Designing a nanobody against a DUF4446 domain protein

The target is a DUF4446 domain-containing protein from the Parcubacteria group, possibly one domain of it: MFSRFQGNQSSKEQTPKELIQQVQKLQEDLANTKKELQKFQQEMKKAITKVGVIRFNPFREIGGDQSFSVALLDESNNGVVITSYYGRDVNRIYAKPIQKGSSEYQLANEETEAVKKAMQETVK

The starting binder is a 124-residue nanobody: QVQLQQSGGGLVQAGGSLRLSCAASGRTFSTMAMGWFRQAPGKEREFVGGIIWLIDYPTYADSVRGRFTISRDDAKATVYLQMNSLKPEDTAVYYCATNSELSGVDDPDKYAIWGQGTQVTVSS

Predicted starting complex, target first:
Amino acid sequence: MFSRFQGNQSSKEQTPKELIQQVQKLQEDLANTKKELQKFQQEMKKAITKVGVIRFNPFREIGGDQSFSVALLDESNNGVVITSYYGRDVNRIYAKPIQKGSSEYQLANEETEAVKKAMQETVK
Amino acid sequence: QVQLQQSGGGLVQAGGSLRLSCAASGRTFSTMAMGWFRQAPGKEREFVGGIIWLIDYPTYADSVRGRFTISRDDAKATVYLQMNSLKPEDTAVYYCATNSELSGVDDPDKYAIWGQGTQVTVSS
């Protein structure tokens, strides 16, 4: 609920008691809004806010860059890198967890570059 | 550092079989793919077949498809090339190589670490 003081536009003259009650209500609303903002800020720390994409060709003759690695990271650079491999005889998709910009799993160069691009992206 | 030690090979009659081995020593964690290449005298190095560890599905050049088989033994850090129904045209020095990229599986310029080479000679 968003409310603002509209001054003299809306109604009759306010008494000192009515003004004090209005200030108290605004103070309560501000405190509640601050709590909600803090809750959203905490939740946003784990939201996926950074994305990096690398496209590639496993084989020279395939073309079209149909294979890719995509990194999806939160503010702390935790998340996942997903690779879709479109090969000559087989297609695969797999994911590797990312913790603080790195992984316990071995990363291919394309996967590392996707993570680096995601870490370089800033929220605008 | 990763080093690749090759073994197998030699002289065989047309229609015969050979098995090549490529054993990795040292640190292998940066390896994403293992490729087999061959080079006949006066020719460029050509792709024979390869495997990406996570995909675990070999890919072969058309000239050897159905005759050659790639397998691996993770405990020994070894990749094998089983060559059946050999032809005089298969005569070449065979190389194994590793790469940390998912792109350019059939491109020898993408491979950083190479085995020493193993001569295979197929007599008519």
């Amino acid at each position: 609920m968003f409310s603002r003081f509209q001054g003299n536009q809306s109604s009759k003259e306010q008494t000192p008691k009515e003004l004090i009650q209005q200030v108290q209500k605004l103070q309560e609303d501000l405190a509640n809004t601050k709590k909600e903002l803090q809750k959203f800020q905490q939740e946003m720390k784990k939201a996926i806010t950074k994305v990096g994409v690398i496209r590639f060709n496993p084989f020279r003759e395939i073309g079209g860059d149909q294979s890719f690695s995509v990194a999806l990271l939160d503010e702390s650079n935790n998340g996942v890198v997903i690779t879709s491999y479109y090969g000559r005889d087989v297609n695969r998709i797999y994911a590797k967890p990312i913790q603080k910009g790195s992984s316990e799993y071995q990363l291919a160069n394309e996967e590392t570059e996707a993570v680096k691009k995601a870490m370089q992206e800033t929220v605008k | 550092q990763v080093q690749l030690q090759q073994s197998g090979g030699g002289l065989v009659q047309a229609g015969g079989s050979l098995r090549l081995s490529c054993a990795a020593s040292g640190r292998t964690f940066s390896t994403m793919a293992m490729g087999w290449f061959r080079q006949a005298p006066g020719k460029e190095r050509e792709f024979v077949g390869g495997i990406i560890w996570l995909i675990d599905y070999p890919t072969y050049a058309d000239s050897v498809r159905g005759r050659f088989t790639i397998s691996r033994d993770d405990a020994k850090a070894t990749v094998y090339l089983q060559m059946n129904s050999l032809k005089p045209e298969d005569t070449a020095v065979y190389y194994c190589a590793t790469n940390s990229e998912l792109s350019g599986v059939d491109d020898p310029d993408k491979y950083a670490i190479w085995g020493q080479g193993t001569q295979v000679t197929v007599s008519s």

Numbering runs sequentially along each chain and follows no antibody scheme. Residues belong to the binder unless marked as the target's. All structures here are models, and all effects on binding are computed, not measured.

The site includes the target's aromatic strand residues F56, Y85 and Y94, its loop segments N57 to R60, G87 to V90 and Q106 to A108, and its helical residues N109 to E111. The starting nanobody meets it with all three CDR loops and some framework. Each design is made from, and compared with, the best sequence so far, called the parent sequence.

Design 1 is S30T/D106E. S30 in CDR1 has a backbone hydrogen bond with target Q106. D106 in CDR3 lies against target F59 and holds target R60 through hydrogen bonds and a salt bridge. The predicted effect on binding is detrimental. T30 has no stable contact, E106 only grazes target R60, and the framework loses contacts with target F59, R88 and D89, although the CDRs gain some packing. Glutamate keeps the charge but may be too long for the hydrogen bonds that aspartate makes. This design alone cannot separate the two mutations.

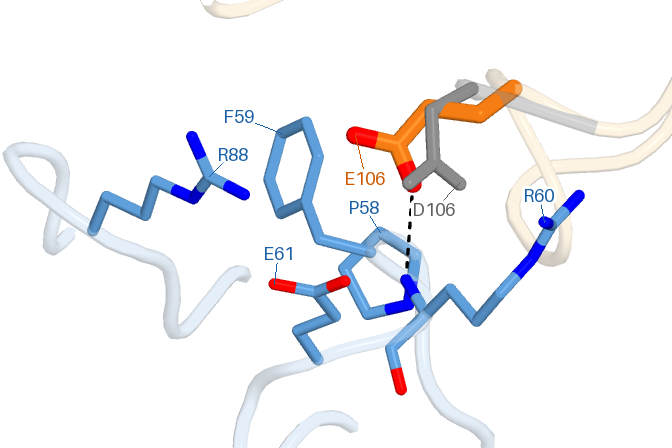
D106E near target F59, R60 and E61, with the old side chain in gray, the new one in orange and target residues in blue. In every panel, a dashed line is a polar contact in that particular model; a bond that most other predictions lack is treated as absent in the text.

Design 2 is Y57R/L102V. Y57 in CDR2 rests on target D89 and V90, while L102 in CDR3 touches target F56 and A108 and has a backbone hydrogen bond with target E110. Against the parent sequence, the pair is predicted to make a far poorer binder. The model cannot place this nanobody reliably, so there are no new contacts to interpret. Valine may be too short to replace leucine, or arginine may be a poor substitute for an aromatic ring.

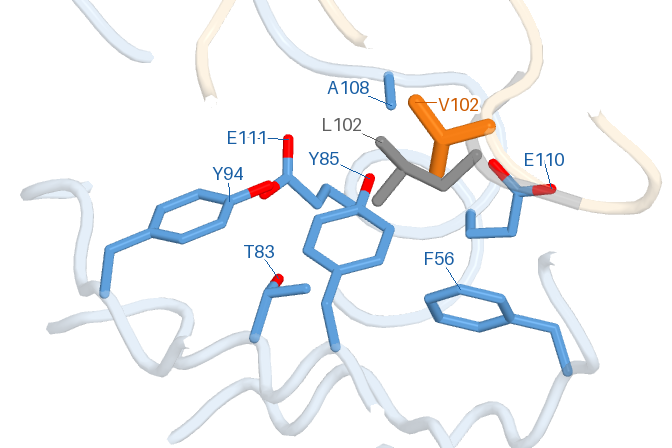
L102V among target F56, Y85, Y94, A108 and E110.

Design 3 is Y57K/D106Y/D107S. It replaces the tyrosine beside target D89 and V90 and both aspartates that form salt bridges with target R60. Placed in the parent sequence, these mutations shift predicted binding unfavorably. The binding geometry is uncertain. Removing the negative charges next to a target arginine is a plausible cost, though Y57K may also contribute.

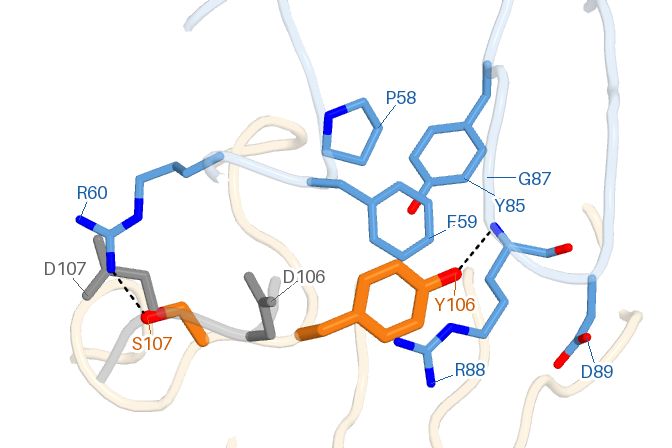
D106Y/D107S with target P58, F59, R60 and R88.

Design 4 is T31I/L102R. T31 has a backbone hydrogen bond with target Q106, and L102 sits against target F56 and A108. These CDR1 and CDR3 mutations are predicted to weaken binding greatly. No dependable arrangement of the complex emerges. Burying a charge where leucine meets nonpolar groups could be costly, but the share due to T31I is unknown.

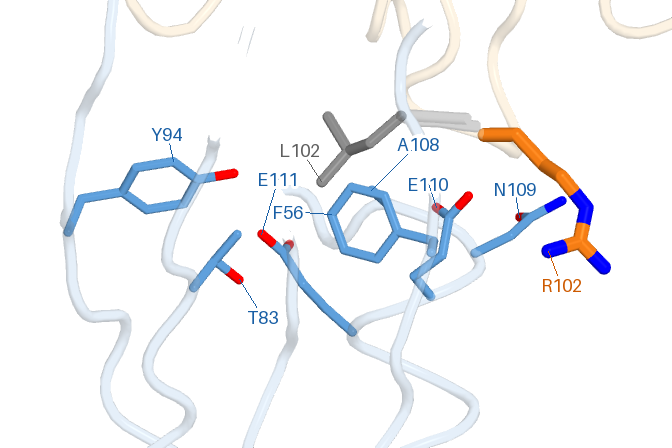
L102R laid onto the parent's pose, with target F56, Y94, A108 and E110.

Design 5 is G104F. The backbone of G104 hydrogen bonds to the backbone of target N57 and P58. The computed effect of the mutation is detrimental. F104 keeps those bonds and adds packing against target N57, F59 and R60, but S103 loses its contact with target F56, and F29 its bond to target Q106. The ring may displace its neighbors, or the loop may need glycine's flexibility. New contacts at one position can come at a price elsewhere.

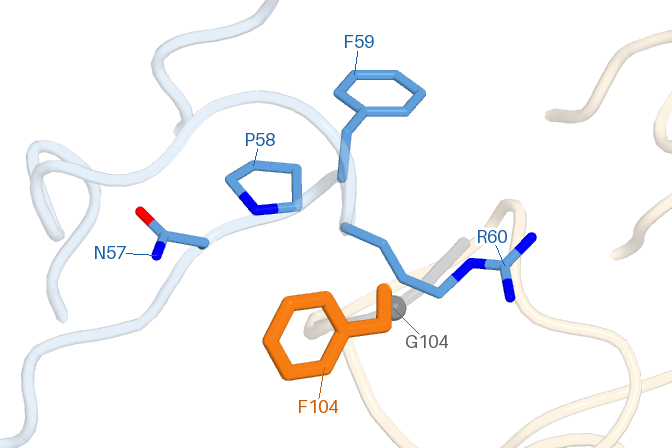
G104F beside target N57, P58, F59 and R60.

Design 6, still made from the starting sequence, is M32Q/I52Q/E101A. M32 touches target Q106 and A108, I52 touches target Y85, and E101 lies on target N109, close to the negative charge of target E110. The result is predicted to be a better binder, and it becomes the parent sequence. Q32 stays on target A108, Q52 adds a hydrogen bond to its packing on target Y85, and A101 stays on target N109. I55 also gains a backbone hydrogen bond with target R92, while S100 loses a hydrogen bond to target N109. Both the new polar contacts and relief of charge repulsion could explain the gain.

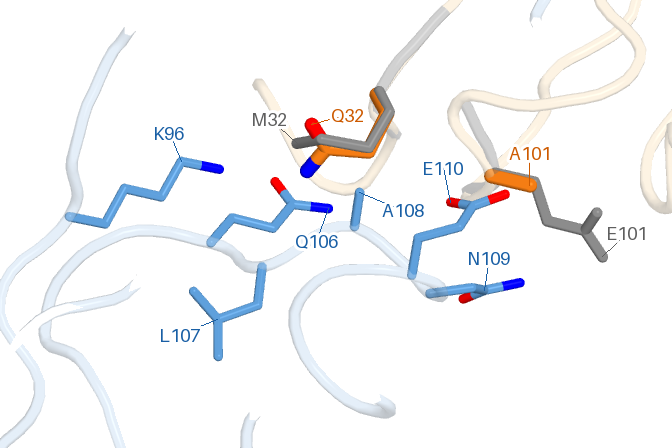
M32Q/E101A with target Q106, A108, N109 and E110.

Design 7 is L54F/Y57F/S100I. L54 touches target Y94, Y57 touches target D89 and V90, and S100 pairs backbone to backbone with target N109. In the parent sequence, these mutations leave predicted binding about where it was, and they are not kept. F54 reaches further, to target K96 and Y105, F57 keeps the tyrosine's packing, and I100 adds packing on target N109 while retaining the backbone bond. Either all three changes are tolerated or their effects cancel.

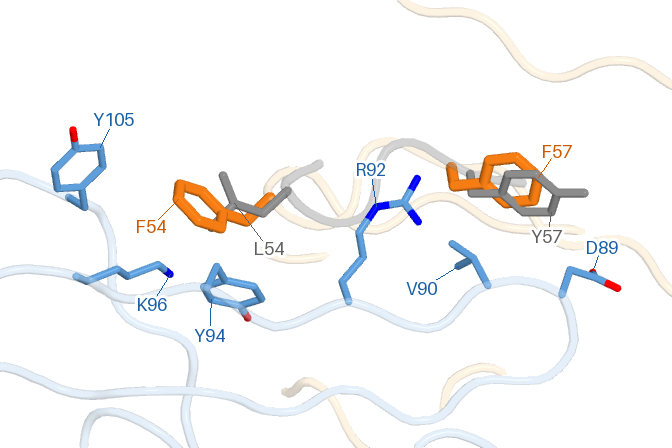
L54F/Y57F with target D89, V90, Y94, K96 and Y105.

Design 8 is A101E, which returns the alanine on target N109 to its original glutamate. This CDR3 mutation is predicted to weaken binding. E101 again sits near target E110, and recovering the hydrogen bond from S100 to target N109 does not compensate. Because only one residue changes, we can credit E101A with a contribution to design 6, probably through removing repulsion between the acids.

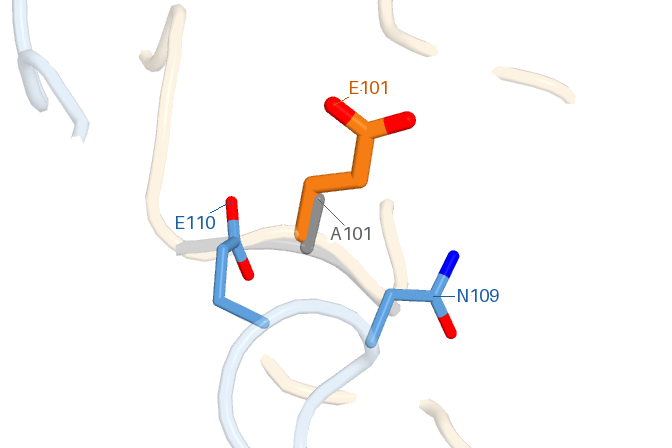
A101E beside target N109 and E110.

Design 9 is Q32Y/L102R. Both original residues touch target A108, and in this parent L102 also lies against target F56 and E111. The predicted effect on binding is strongly detrimental. The model finds no convincing placement. Two larger side chains might crowd the surface around target A108, but no contacts are available to check this.

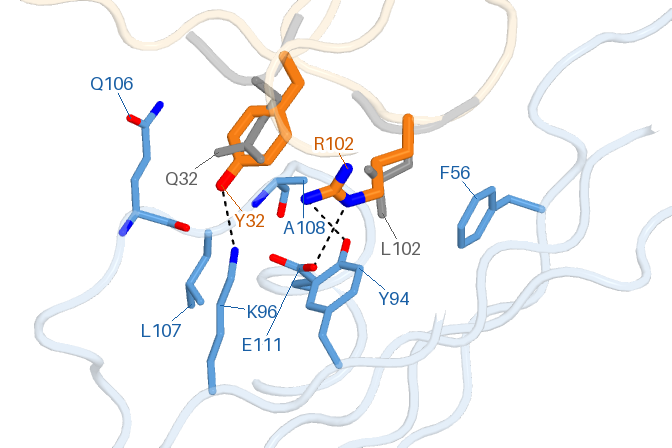
Q32Y/L102R with target F56, Y94, Q106 and A108.

Design 10 is S30T alone. In the current parent, S30 only brushes target Q106. The nanobody is predicted to bind about as well as before, and the parent sequence stays. T30 makes a backbone hydrogen bond with target Q106, apparently to little effect. This points to D106E as the likelier cause of the loss in design 1, although the parents differ.

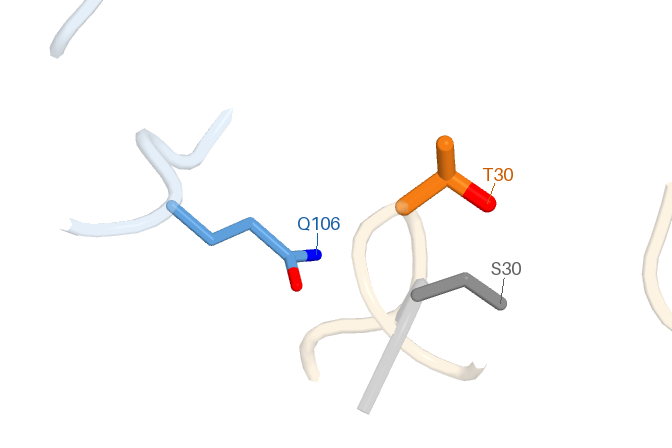
S30T beside target Q106.

Design 11 is L102R alone, replacing the leucine that lies against target F56, A108 and E111. Placed in the parent sequence, it shifts computed binding unfavorably. R102 still touches target F56 and A108 and gains a hydrogen bond to target Y94, but it loses target E111 and brings its charge near target K96. Repulsion and partial burial of the charge probably outweigh the new bond. Nearby target glutamates do not guarantee a good site for arginine.

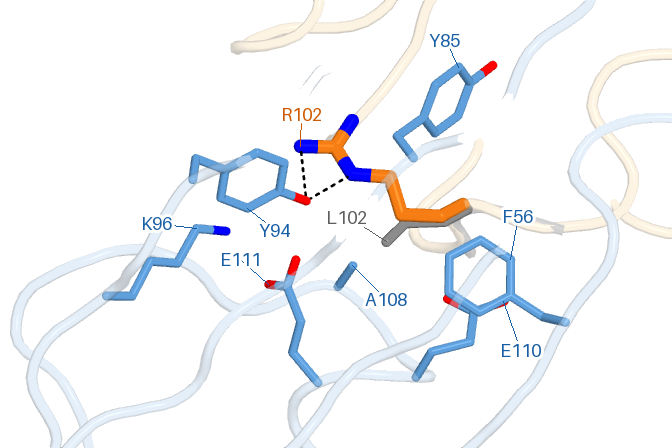
L102R among target F56, Y94, K96, A108 and E111.

Design 12 is Q32S/A101T/S103I. Q32 touches target A108 and A101 touches target N109. S103 rests on target F56 and bonds to target E110 through both side chain and backbone. These CDR1 and CDR3 mutations are predicted to weaken binding sharply. S32 has no lasting contact, T101 hydrogen bonds to target E110, and I103 lies against target F56 and E110 without serine's hydrogen bonds. CDR2 also loses bonds to target Y85 and R92. Putting a nonpolar group against a carboxylate may be costly, though none of the mutations is isolated here.

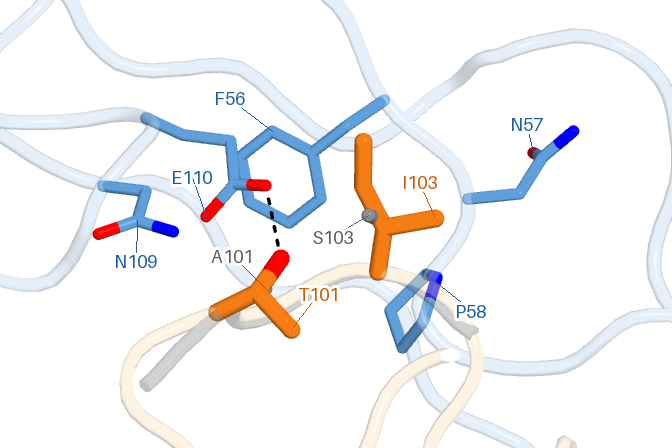
A101T/S103I with target F56, N109 and E110.

Design 13 is Y57F/S103V/P108A. Y57 lies on target D89 and V90, S103 bonds to target E110, and P108 makes only glancing contact with target R60. The modelled effect on binding is severely detrimental. The complex is too uncertain to read contacts from. Y57F was part of a neutral combination in design 7, so suspicion falls on the missing serine hydroxyl or on the loss of a proline that may shape CDR3.

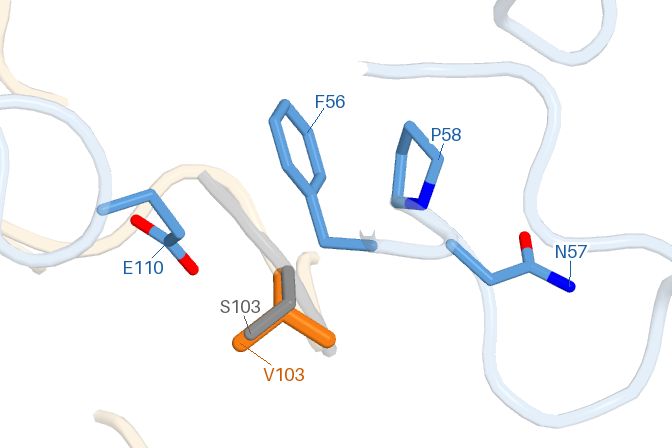
S103V with target F56, N57, P58 and E110.

Design 14 is V105I. V105 touches target P58 and F59 and pairs with the backbone of target P58. Against the parent sequence, this is predicted to be a better binder, and the mutation is carried forward. I105 keeps the backbone bond, and its packing is now confined to target F59. I55 gains contact with target V90 and D106 bonds to the backbone of target E61, while the CDR2 hydrogen bonds gained in design 6 and the contact of T59 with target R88 disappear. The larger side chain may fit the phenylalanine better, but these mixed changes give no clear explanation.

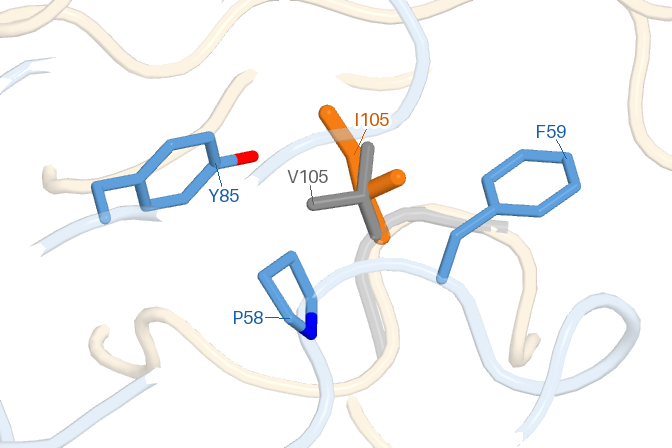
V105I with target P58, F59 and Y85.

Design 15 is W53L/N99S. Neither W53 in CDR2 nor N99 in CDR3 contacts the target consistently. Placed in the parent sequence, the pair shifts predicted binding favorably, and both are kept. The new residues make no stable contact either. However, Y57 now lies against target Y85 and G87 and bonds to the backbone of target R88, giving up its packing on target D89. F47 and I55 lose contact with target F59 and V90, respectively. The gain is probably indirect, perhaps through resettling of the loops, and cannot be assigned to either mutation.

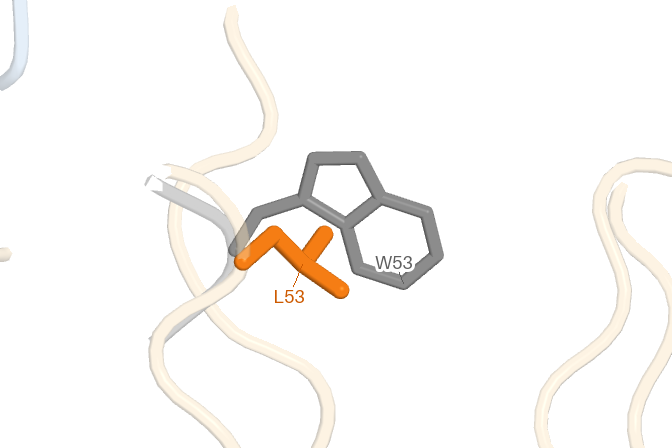
W53L, with no target residue near enough to be drawn.

The best design overall is design 15, which carries M32Q/I52Q/W53L/N99S/E101A/V105I. It is predicted to bind far better than the start, with a confidently modelled interface. Its sequence is: QVQLQQSGGGLVQAGGSLRLSCAASGRTFSTQAMGWFRQAPGKEREFVGGIQLLIDYPTYADSVRGRFTISRDDAKATVYLQMNSLKPEDTAVYYCATSSALSGIDDPDKYAIWGQGTQVTVSS

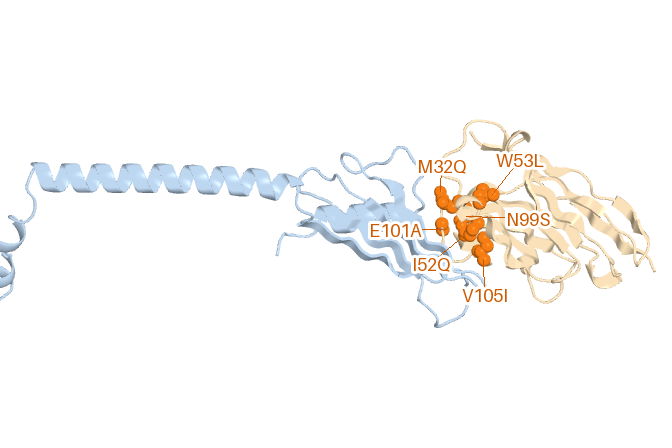
The final complex, with the target in pale blue, the binder in pale orange and the mutated side chains as orange spheres.

For this target, the predictions favor an interface carried by CDR3 positions 102 to 107. They prefer leucine at 102 against target F56, Y85 and A108, serine at 103 to bond with target E110, and glycine at 104 along the target backbone. Isoleucine suits 105, on target F59. The aspartates at 106 and 107 beside target R60 appear worth keeping, although they, like S103, were changed only in combinations. At 101, near target E110, alanine is favored over glutamate.

CDR2 supplies the other main surface, with glutamine at 52 on target Y85, nonpolar side chains at 54 and 55 on target Y94, and an aromatic residue at 57 against the target's G87 to V90 loop. The smaller residues at 53 and 99 are favored as a pair, despite making no steady contact themselves. The predictions argue against an acid at 101, arginine at 102 and a bulky ring at 104, and, less directly, against a nonpolar residue at 103 or a positive charge at 57.